Designing a minibinder for an archaeal aromatic-ring-hydroxylating dioxygenase

The starting design is a 64-residue, three-helix minibinder that sits against a helix and a neighbouring strand of its target, an aromatic-ring-hydroxylating dioxygenase from Archaea.

Target sequence: MIYSSKNMDGNHINDLIDVLLYEAEILDNHQYDKWIDMLTEDIEYKMPVRITREKEDKETDLELSKSQYHFIDNKESILMRVNRYKNEYAWSENPPSRTKHFITNVRIEKVNETESIVKSYVLFYRSRRDNAYPEIFAYERLDKFRYENNKWKLAKRNIIPENSVLPLMNLSNFL

Starting binder sequence: SEEEREERRKREREIRDENLEEGKRFLNDPDAELAKKYYPTPEQKEKAFQKHEAAQNEFFKDAL

A model of the two together, with the target as the first chain:
């Protein structure tokens, strides 16, 4: 990925950073309806598997699988996941996990007036009520944002895990 | 082994079928507020299911 400032002004950069921070806040507060509203209708949301193959693998210079994913979601799949999570959350005997998305190392490249590429690092913290040890997961996001209806919306998120085996009991939170 | 790979493909096909059934339940669930909001008409529900099915088929294409 090439970071380039092709005549970007500070308002453009600040707007996208604000979107990332807003997203982290609404995800951490389980405000799924608000998160869905910031997605484009053609959203692609995916995380490839990180390869731990032997050196004789002809794809050894690429640590990420080209064919295996932990998930690939479109808008419809995301809505079904949100619906499932809302049903589980409505059961008051098992409150949702507490999360924090710490967003850092933000790099922004303007592609044109309506599209920008945004790379960020995330440290994801999740604690369960009955567990003394939190789950901690580091990953990168390679995002595409599109300006639609006076808003920057997420059009693509490619999540690059730092682990081959995820340090999470489940994938019931958005990353 | 080929037996292990075929068993994996069978399991993946079962997961695909379960995901398709979940999609039908969501789109037709009268209590699913998101389905009502985003896919209120029968035509919209049908298009949403077709997109869901296409995505599932692509994700599991090696098992199909």

Binder F26, L34, Y38, Y39 and H52 surround a hydrophobic patch centred on target L79 and M80, while binder F59 lies against target Y69, F71 and I72. Binder E22 forms a salt bridge with target R84, and binder Y39 and K51 meet target E76. None of these binders has been made or tested; all structures and binding outcomes are predictions.

1. Problem: Binder F26 rests on target L79, M80 and N83, and binder A32 grazes N83. Would F26Q with A32Y make the binder better? Solution: Probably not; predicted binding is far worse, and the candidate cannot be reliably placed. Polar glutamine may cover the hydrophobic patch poorly, though the bulky tyrosine could also be responsible.

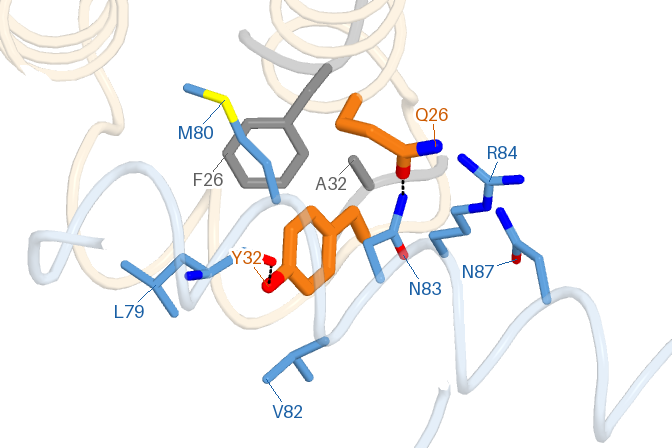
F26Q and A32Y beside target L79, M80 and N83, with old side chains gray, new ones orange and target residues blue. Dashes in these pictures mark polar contacts in a single prediction; the text counts only contacts that most of the models share.

2. Problem: Binder R8 brushes target Q68, while binder Y39 hydrogen-bonds to target E76 and leans on L79. What is the expected binding outcome of R8L with Y39L relative to the incumbent, the best design so far? Solution: Likely greatly impaired, with no dependable binding mode. Leucine cannot supply tyrosine's hydrogen bond, a plausible cause that cannot be separated from R8L.

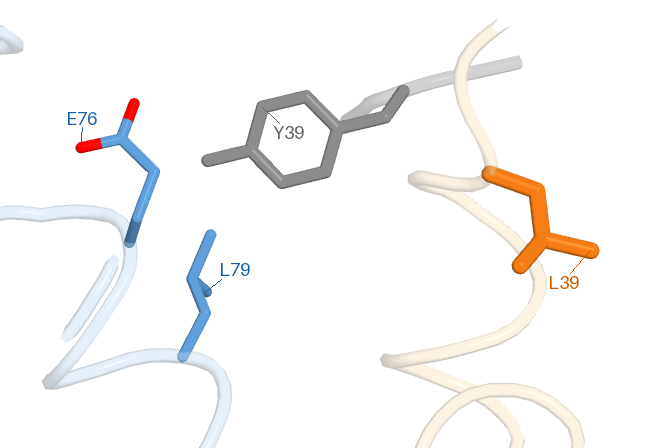
Y39L near target E76 and L79, overlaid on the earlier design's pose.

3. Problem: Binder G23 hardly reaches target M80, which binder H52 lies against. Suppose G23I and H52Y are introduced. What happens to binding? Solution: It likely improves, and both mutations enter the incumbent. I23 meets target M80, and Y52 spans target E76, S77 and M80. Binder E22 also reaches M80, and binder K51 gains a salt bridge to E76. The larger side chains probably fill space around the target helix.

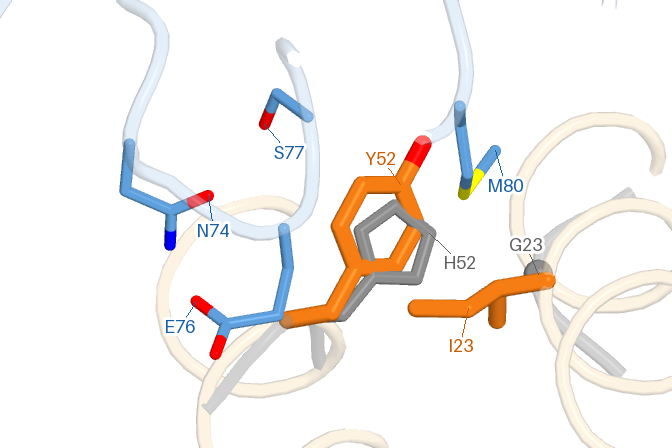
H52Y and G23I beside target E76, S77 and M80.

4. Problem: Binder L34 nestles among target I36, L79 and V82, and binder K51 pairs with target E76. Is binding preserved with L34F and K51Y? Solution: No, it is predicted to fall sharply, leaving the placement uncertain. Phenylalanine may crowd leucine's niche, and tyrosine cannot keep the salt bridge.

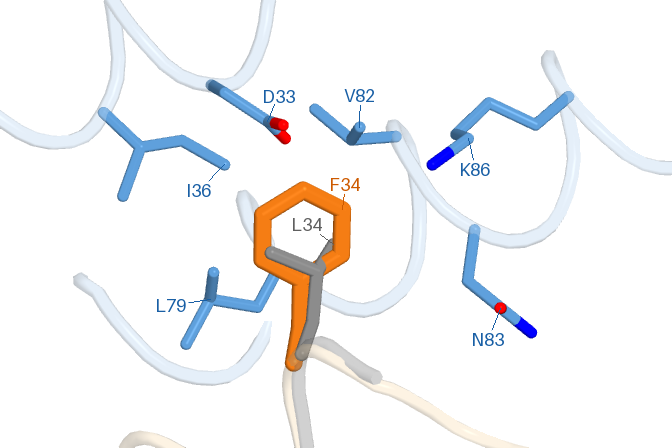
L34F among target I36, L79 and V82.

5. Problem: Binder N19 grazes target M80; binder Y38 contacts target I36 and L79 and hydrogen-bonds to D37; binder F59 covers target F71 and I72. Would N19L, Y38E and F59Y make the binder better? Solution: Probably not; modelled binding is far worse. L19 makes no lasting contact and Y59 keeps only I72, although binder I23 gains target E76. E38 still touches L79 but brings its negative charge near D37, so repulsion probably contributes.

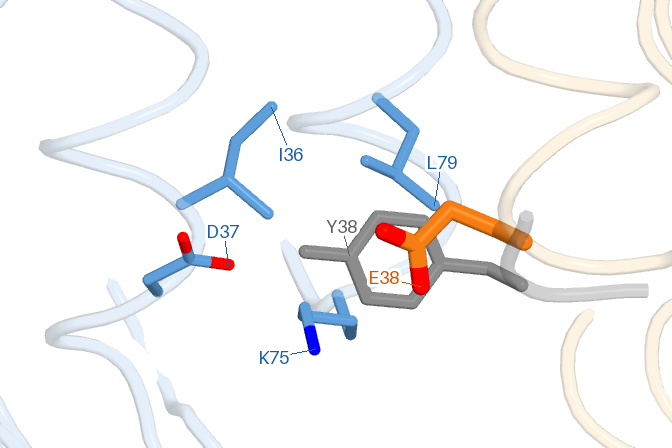
Y38E near target I36, D37 and L79.

6. Problem: Binder L34 contacts target I36, L79 and V82, and binder K51 salt-bridges to target E76. How is binding with L34M and K51T expected to compare with the incumbent's? Solution: Likely impaired. M34 trades I36 for target N83, and both it and binder E33 gain backbone hydrogen bonds to N83. T51 touches E76 without a salt bridge. Binder K37 and Y38 lose their polar links to target D37, and binder Y52 leaves target M80. These losses apparently outweigh the gains.

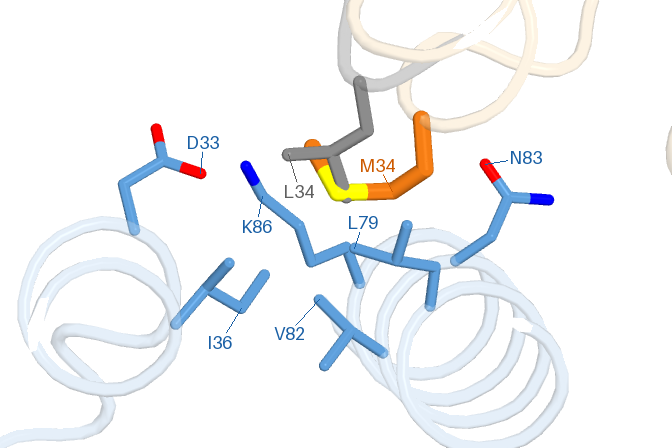
L34M among target I36, L79, V82 and N83.

7. Problem: Binder E22 touches target M80 and pairs with R84, while binder F59 rests on target F71 and I72. Suppose E22F and F59I are introduced. What happens to binding? Solution: It probably weakens greatly, and no trustworthy arrangement emerges. Losing the salt bridge, the flat ring at 59, or both could explain this.

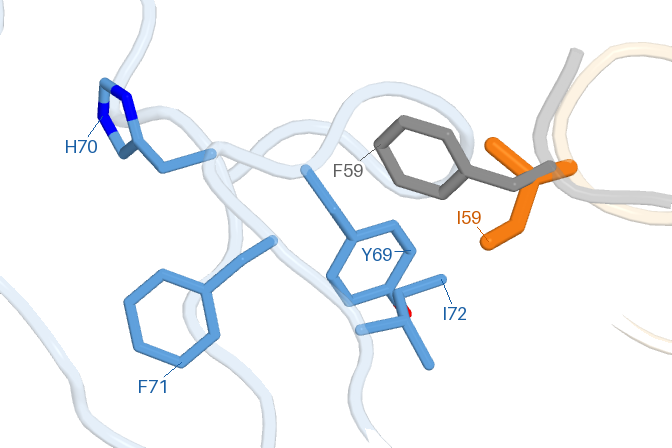
F59I beside target Y69, F71 and I72.

8. Problem: Binder L34 sits against target I36, L79 and V82, and binder F59 against target F71 and I72. Is binding preserved with L34N and F59I? Solution: No, a large drop is predicted, with no clear placement. Polar asparagine seems ill suited to this greasy niche, but F59I also appears in candidate 7 and may share the blame.

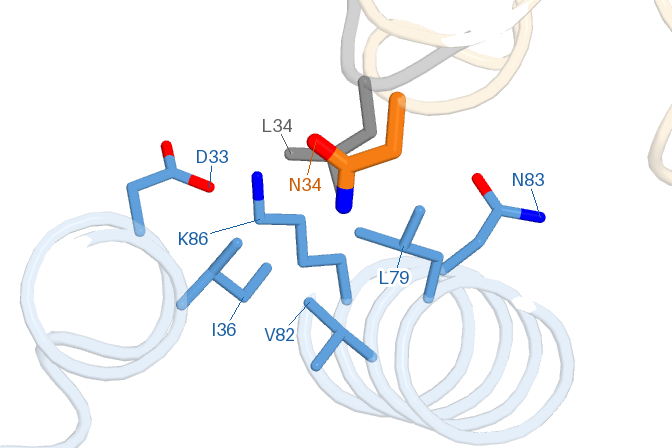
L34N among target I36, L79 and V82.

9. Problem: Binder I23 contacts target M80, and binder A48 contacts target E76. Would I23W with A48N make the binder better? Solution: Probably not; predicted binding is far worse, and the complex is poorly defined. Both mutations enlarge side chains already touching the target helix, so crowding is plausible.

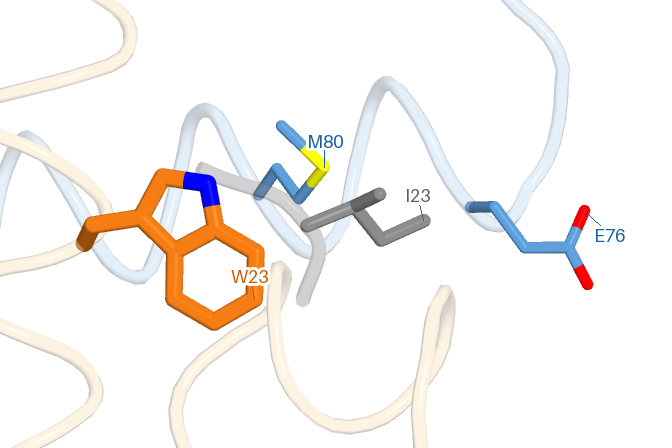
I23W near target E76 and M80, overlaid on the earlier design's pose.

10. Problem: Binder E12 has no consistent target contact, binder A55 skims target N74, and binder F59 covers target F71 and I72. What binding outcome is expected from E12L, A55Y and F59H relative to the incumbent? Solution: Likely improved, and all three are carried forward. L12 reaches target S67, and H59 meets target Y69 and I72. Y55 lies across target E44, I72, D73 and N74, hydrogen-bonding to the D73 backbone. Binder I23 adds target E76 and S77, and binder A63 adds S67. Binder L34 leaves target I36, and binder K37 and Y38 lose their bonds to target D37. Broader coverage of the strands may explain the gain, though no mutation is isolated.

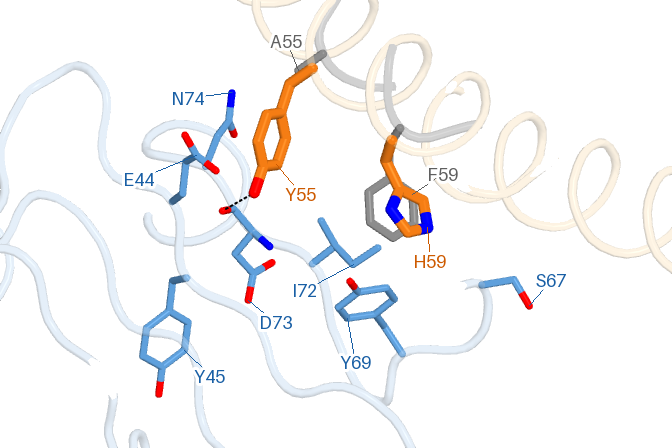
F59H and A55Y near target E44, Y69, I72, D73 and N74, with the old binder overlaid on the new pose.

11. Problem: Binder A35 makes no lasting target contact, and binder Q56 grazes target I72. Suppose A35L and Q56M are introduced. What happens to binding? Solution: It probably weakens. L35 remains uninvolved and M56 still only grazes I72, so the contacts do not explain the decline.

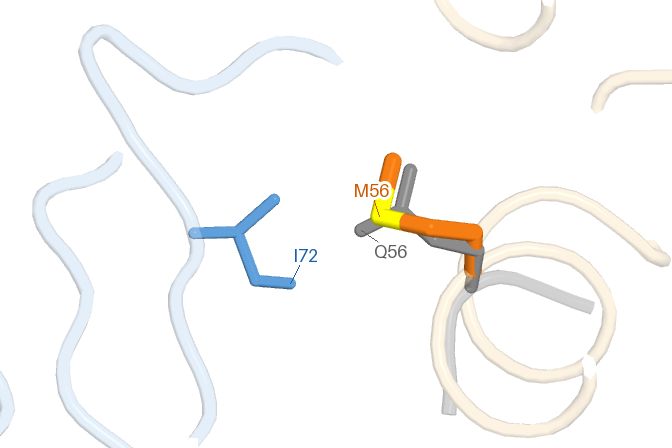
Q56M beside target I72.

12. Problem: Binder L34 now rests on target L79, V82 and N83, and binder A63 on target S67. Is binding preserved with L34F and A63S? Solution: No, it is predicted to be much reduced, without a reliable placement. Together with candidate 4, this suggests that a ring fits poorly at 34, although L34F is accompanied both times.

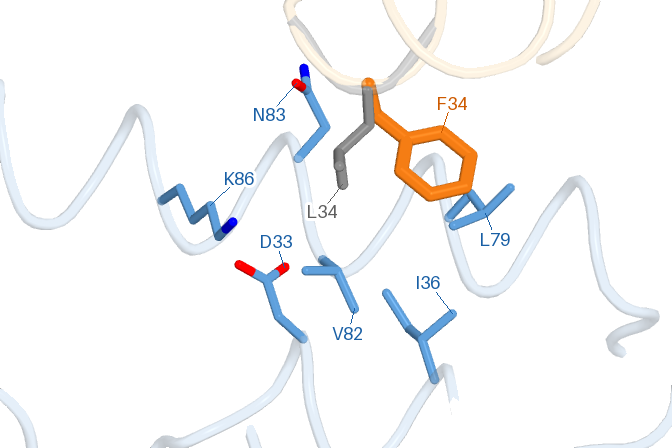
L34F near target L79, V82 and N83, overlaid on the earlier design's pose.

13. Problem: Binder E33 makes a backbone hydrogen bond to target N83, and binder Y52 leans on target S77. Would E33W with Y52E make the binder better? Solution: Probably not; computed binding is far worse, and the placement is unresolved. Glutamate at 52 may be repelled by nearby target E76, or tryptophan may disturb the start of the binder's second helix.

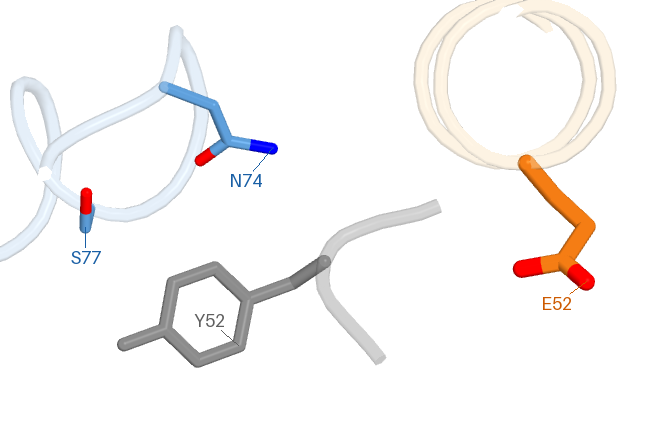
Y52E near target N74 and S77, overlaid on the earlier design's pose.

14. Problem: Binder L34 touches target L79, V82 and N83, binder A35 has no regular partner, and binder Q56 brushes target I72. How is binding with L34I, A35L and Q56M expected to compare with the incumbent's? Solution: Likely comparable, so the incumbent stays. Contacts at all three positions are unchanged, while binder A63 leaves target S67. Only L34I separates this from candidate 11, so isoleucine seems to offset that loss, perhaps by fitting the niche well.

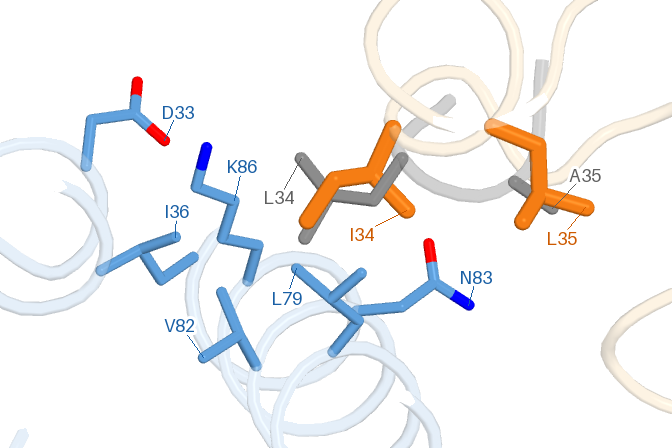
L34I and A35L with target L79, V82 and N83.

15. Problem: Binder D17 lacks a stable target contact, and binder Q56 skims target I72. Suppose D17E and Q56M are introduced. What happens to binding? Solution: It likely improves, and both mutations join the incumbent. Neither adds a contact, and binder A63 leaves target S67, so the interface offers no explanation. Glutamate favors helices more than aspartate does and may steady the binder. Given candidates 11 and 14, Q56M cannot be credited alone.

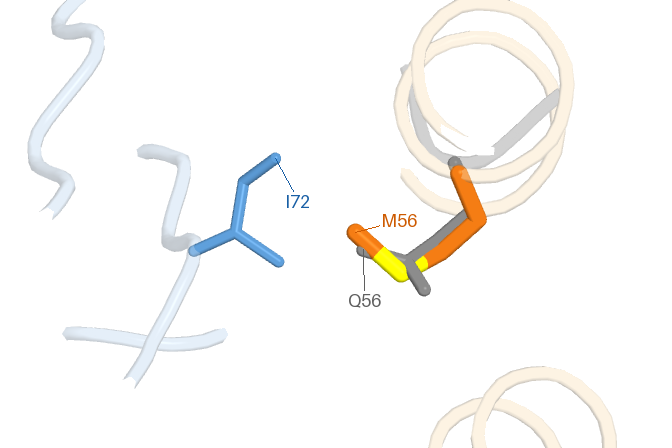
Q56M next to target I72.

16. Problem: Binder Y39 touches target L79 and hydrogen-bonds to E76, while binder Y55 spans target E44 and I72 through N74, bonding to the D73 backbone. Is binding preserved with Y39H and Y55H? Solution: No, a steep loss is predicted, with no convincing binding mode. Histidine is shorter than tyrosine and may fail to reach the same partners at either site.

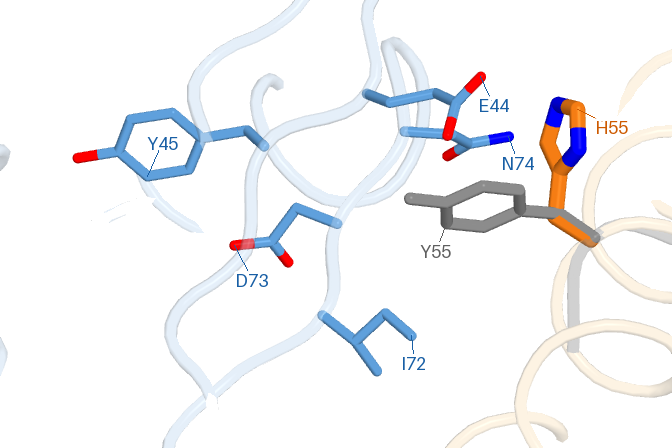
Y55H near target E44, I72, D73 and N74, overlaid on the earlier design's pose.

17. Problem: Binder F26 covers target L79, M80 and N83, and binder Y39 engages target E76 and L79. Would F26Y with Y39I make the binder better? Solution: Probably not; predicted binding is far worse, and the placement is doubtful. As in candidates 2 and 16, the tyrosine that hydrogen-bonds to E76 is removed, which may be the cause. An added hydroxyl at 26 could also be costly to bury.

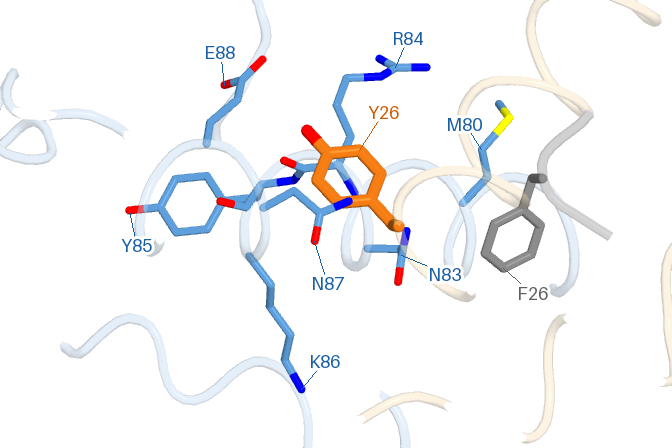
F26Y near target M80, N83 and R84, overlaid on the earlier design's pose.

The best design overall is candidate 15, carrying E12L, D17E, G23I, H52Y, A55Y, Q56M and F59H. It is predicted to bind far better than the start, with a confidently modelled interface.

Final binder sequence: SEEEREERRKRLREIREENLEEIKRFLNDPDAELAKKYYPTPEQKEKAFQKYEAYMNEHFKDAL

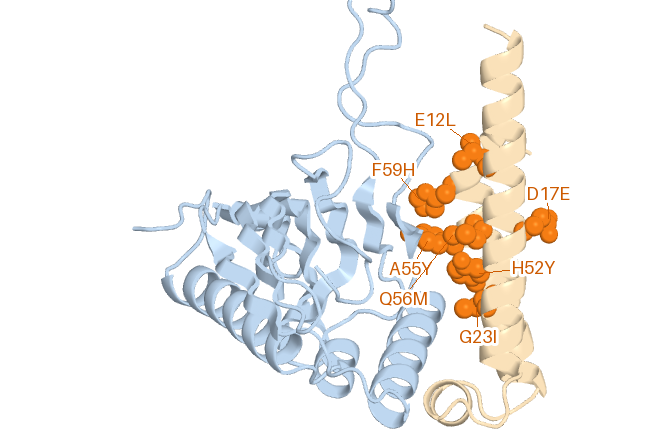
The whole final complex, with the target pale blue, the binder pale orange and side chains that differ from the start as orange spheres.

The predictions favor close hydrophobic cover of target L79, M80 and V82. The binder supplies it with isoleucine at 23, phenylalanine at 26, leucine or isoleucine at 34 and tyrosine at 38, with Y52 alongside on target S77. They also favor partners for the charges around that patch: binder Y39 and K51 for target E76, and binder E22 for target R84. Farther along, the favored combination places tyrosine at 55 across target E44 and I72 through N74, histidine at 59 on I72, and leucine at 12 on target S67.

The predictions argue against aromatic bulk at binder positions 23 and 34, polar replacements at 26 and 34, acidic residues at 38 and 52, isoleucine at 59, shorter side chains at 39 and 55, and removing the charge of E22 or K51. Because every candidate combines mutations, these preferences are inferences, best supported where they recur: keep tyrosine at 39 and a compact, branched hydrophobic side chain at 34.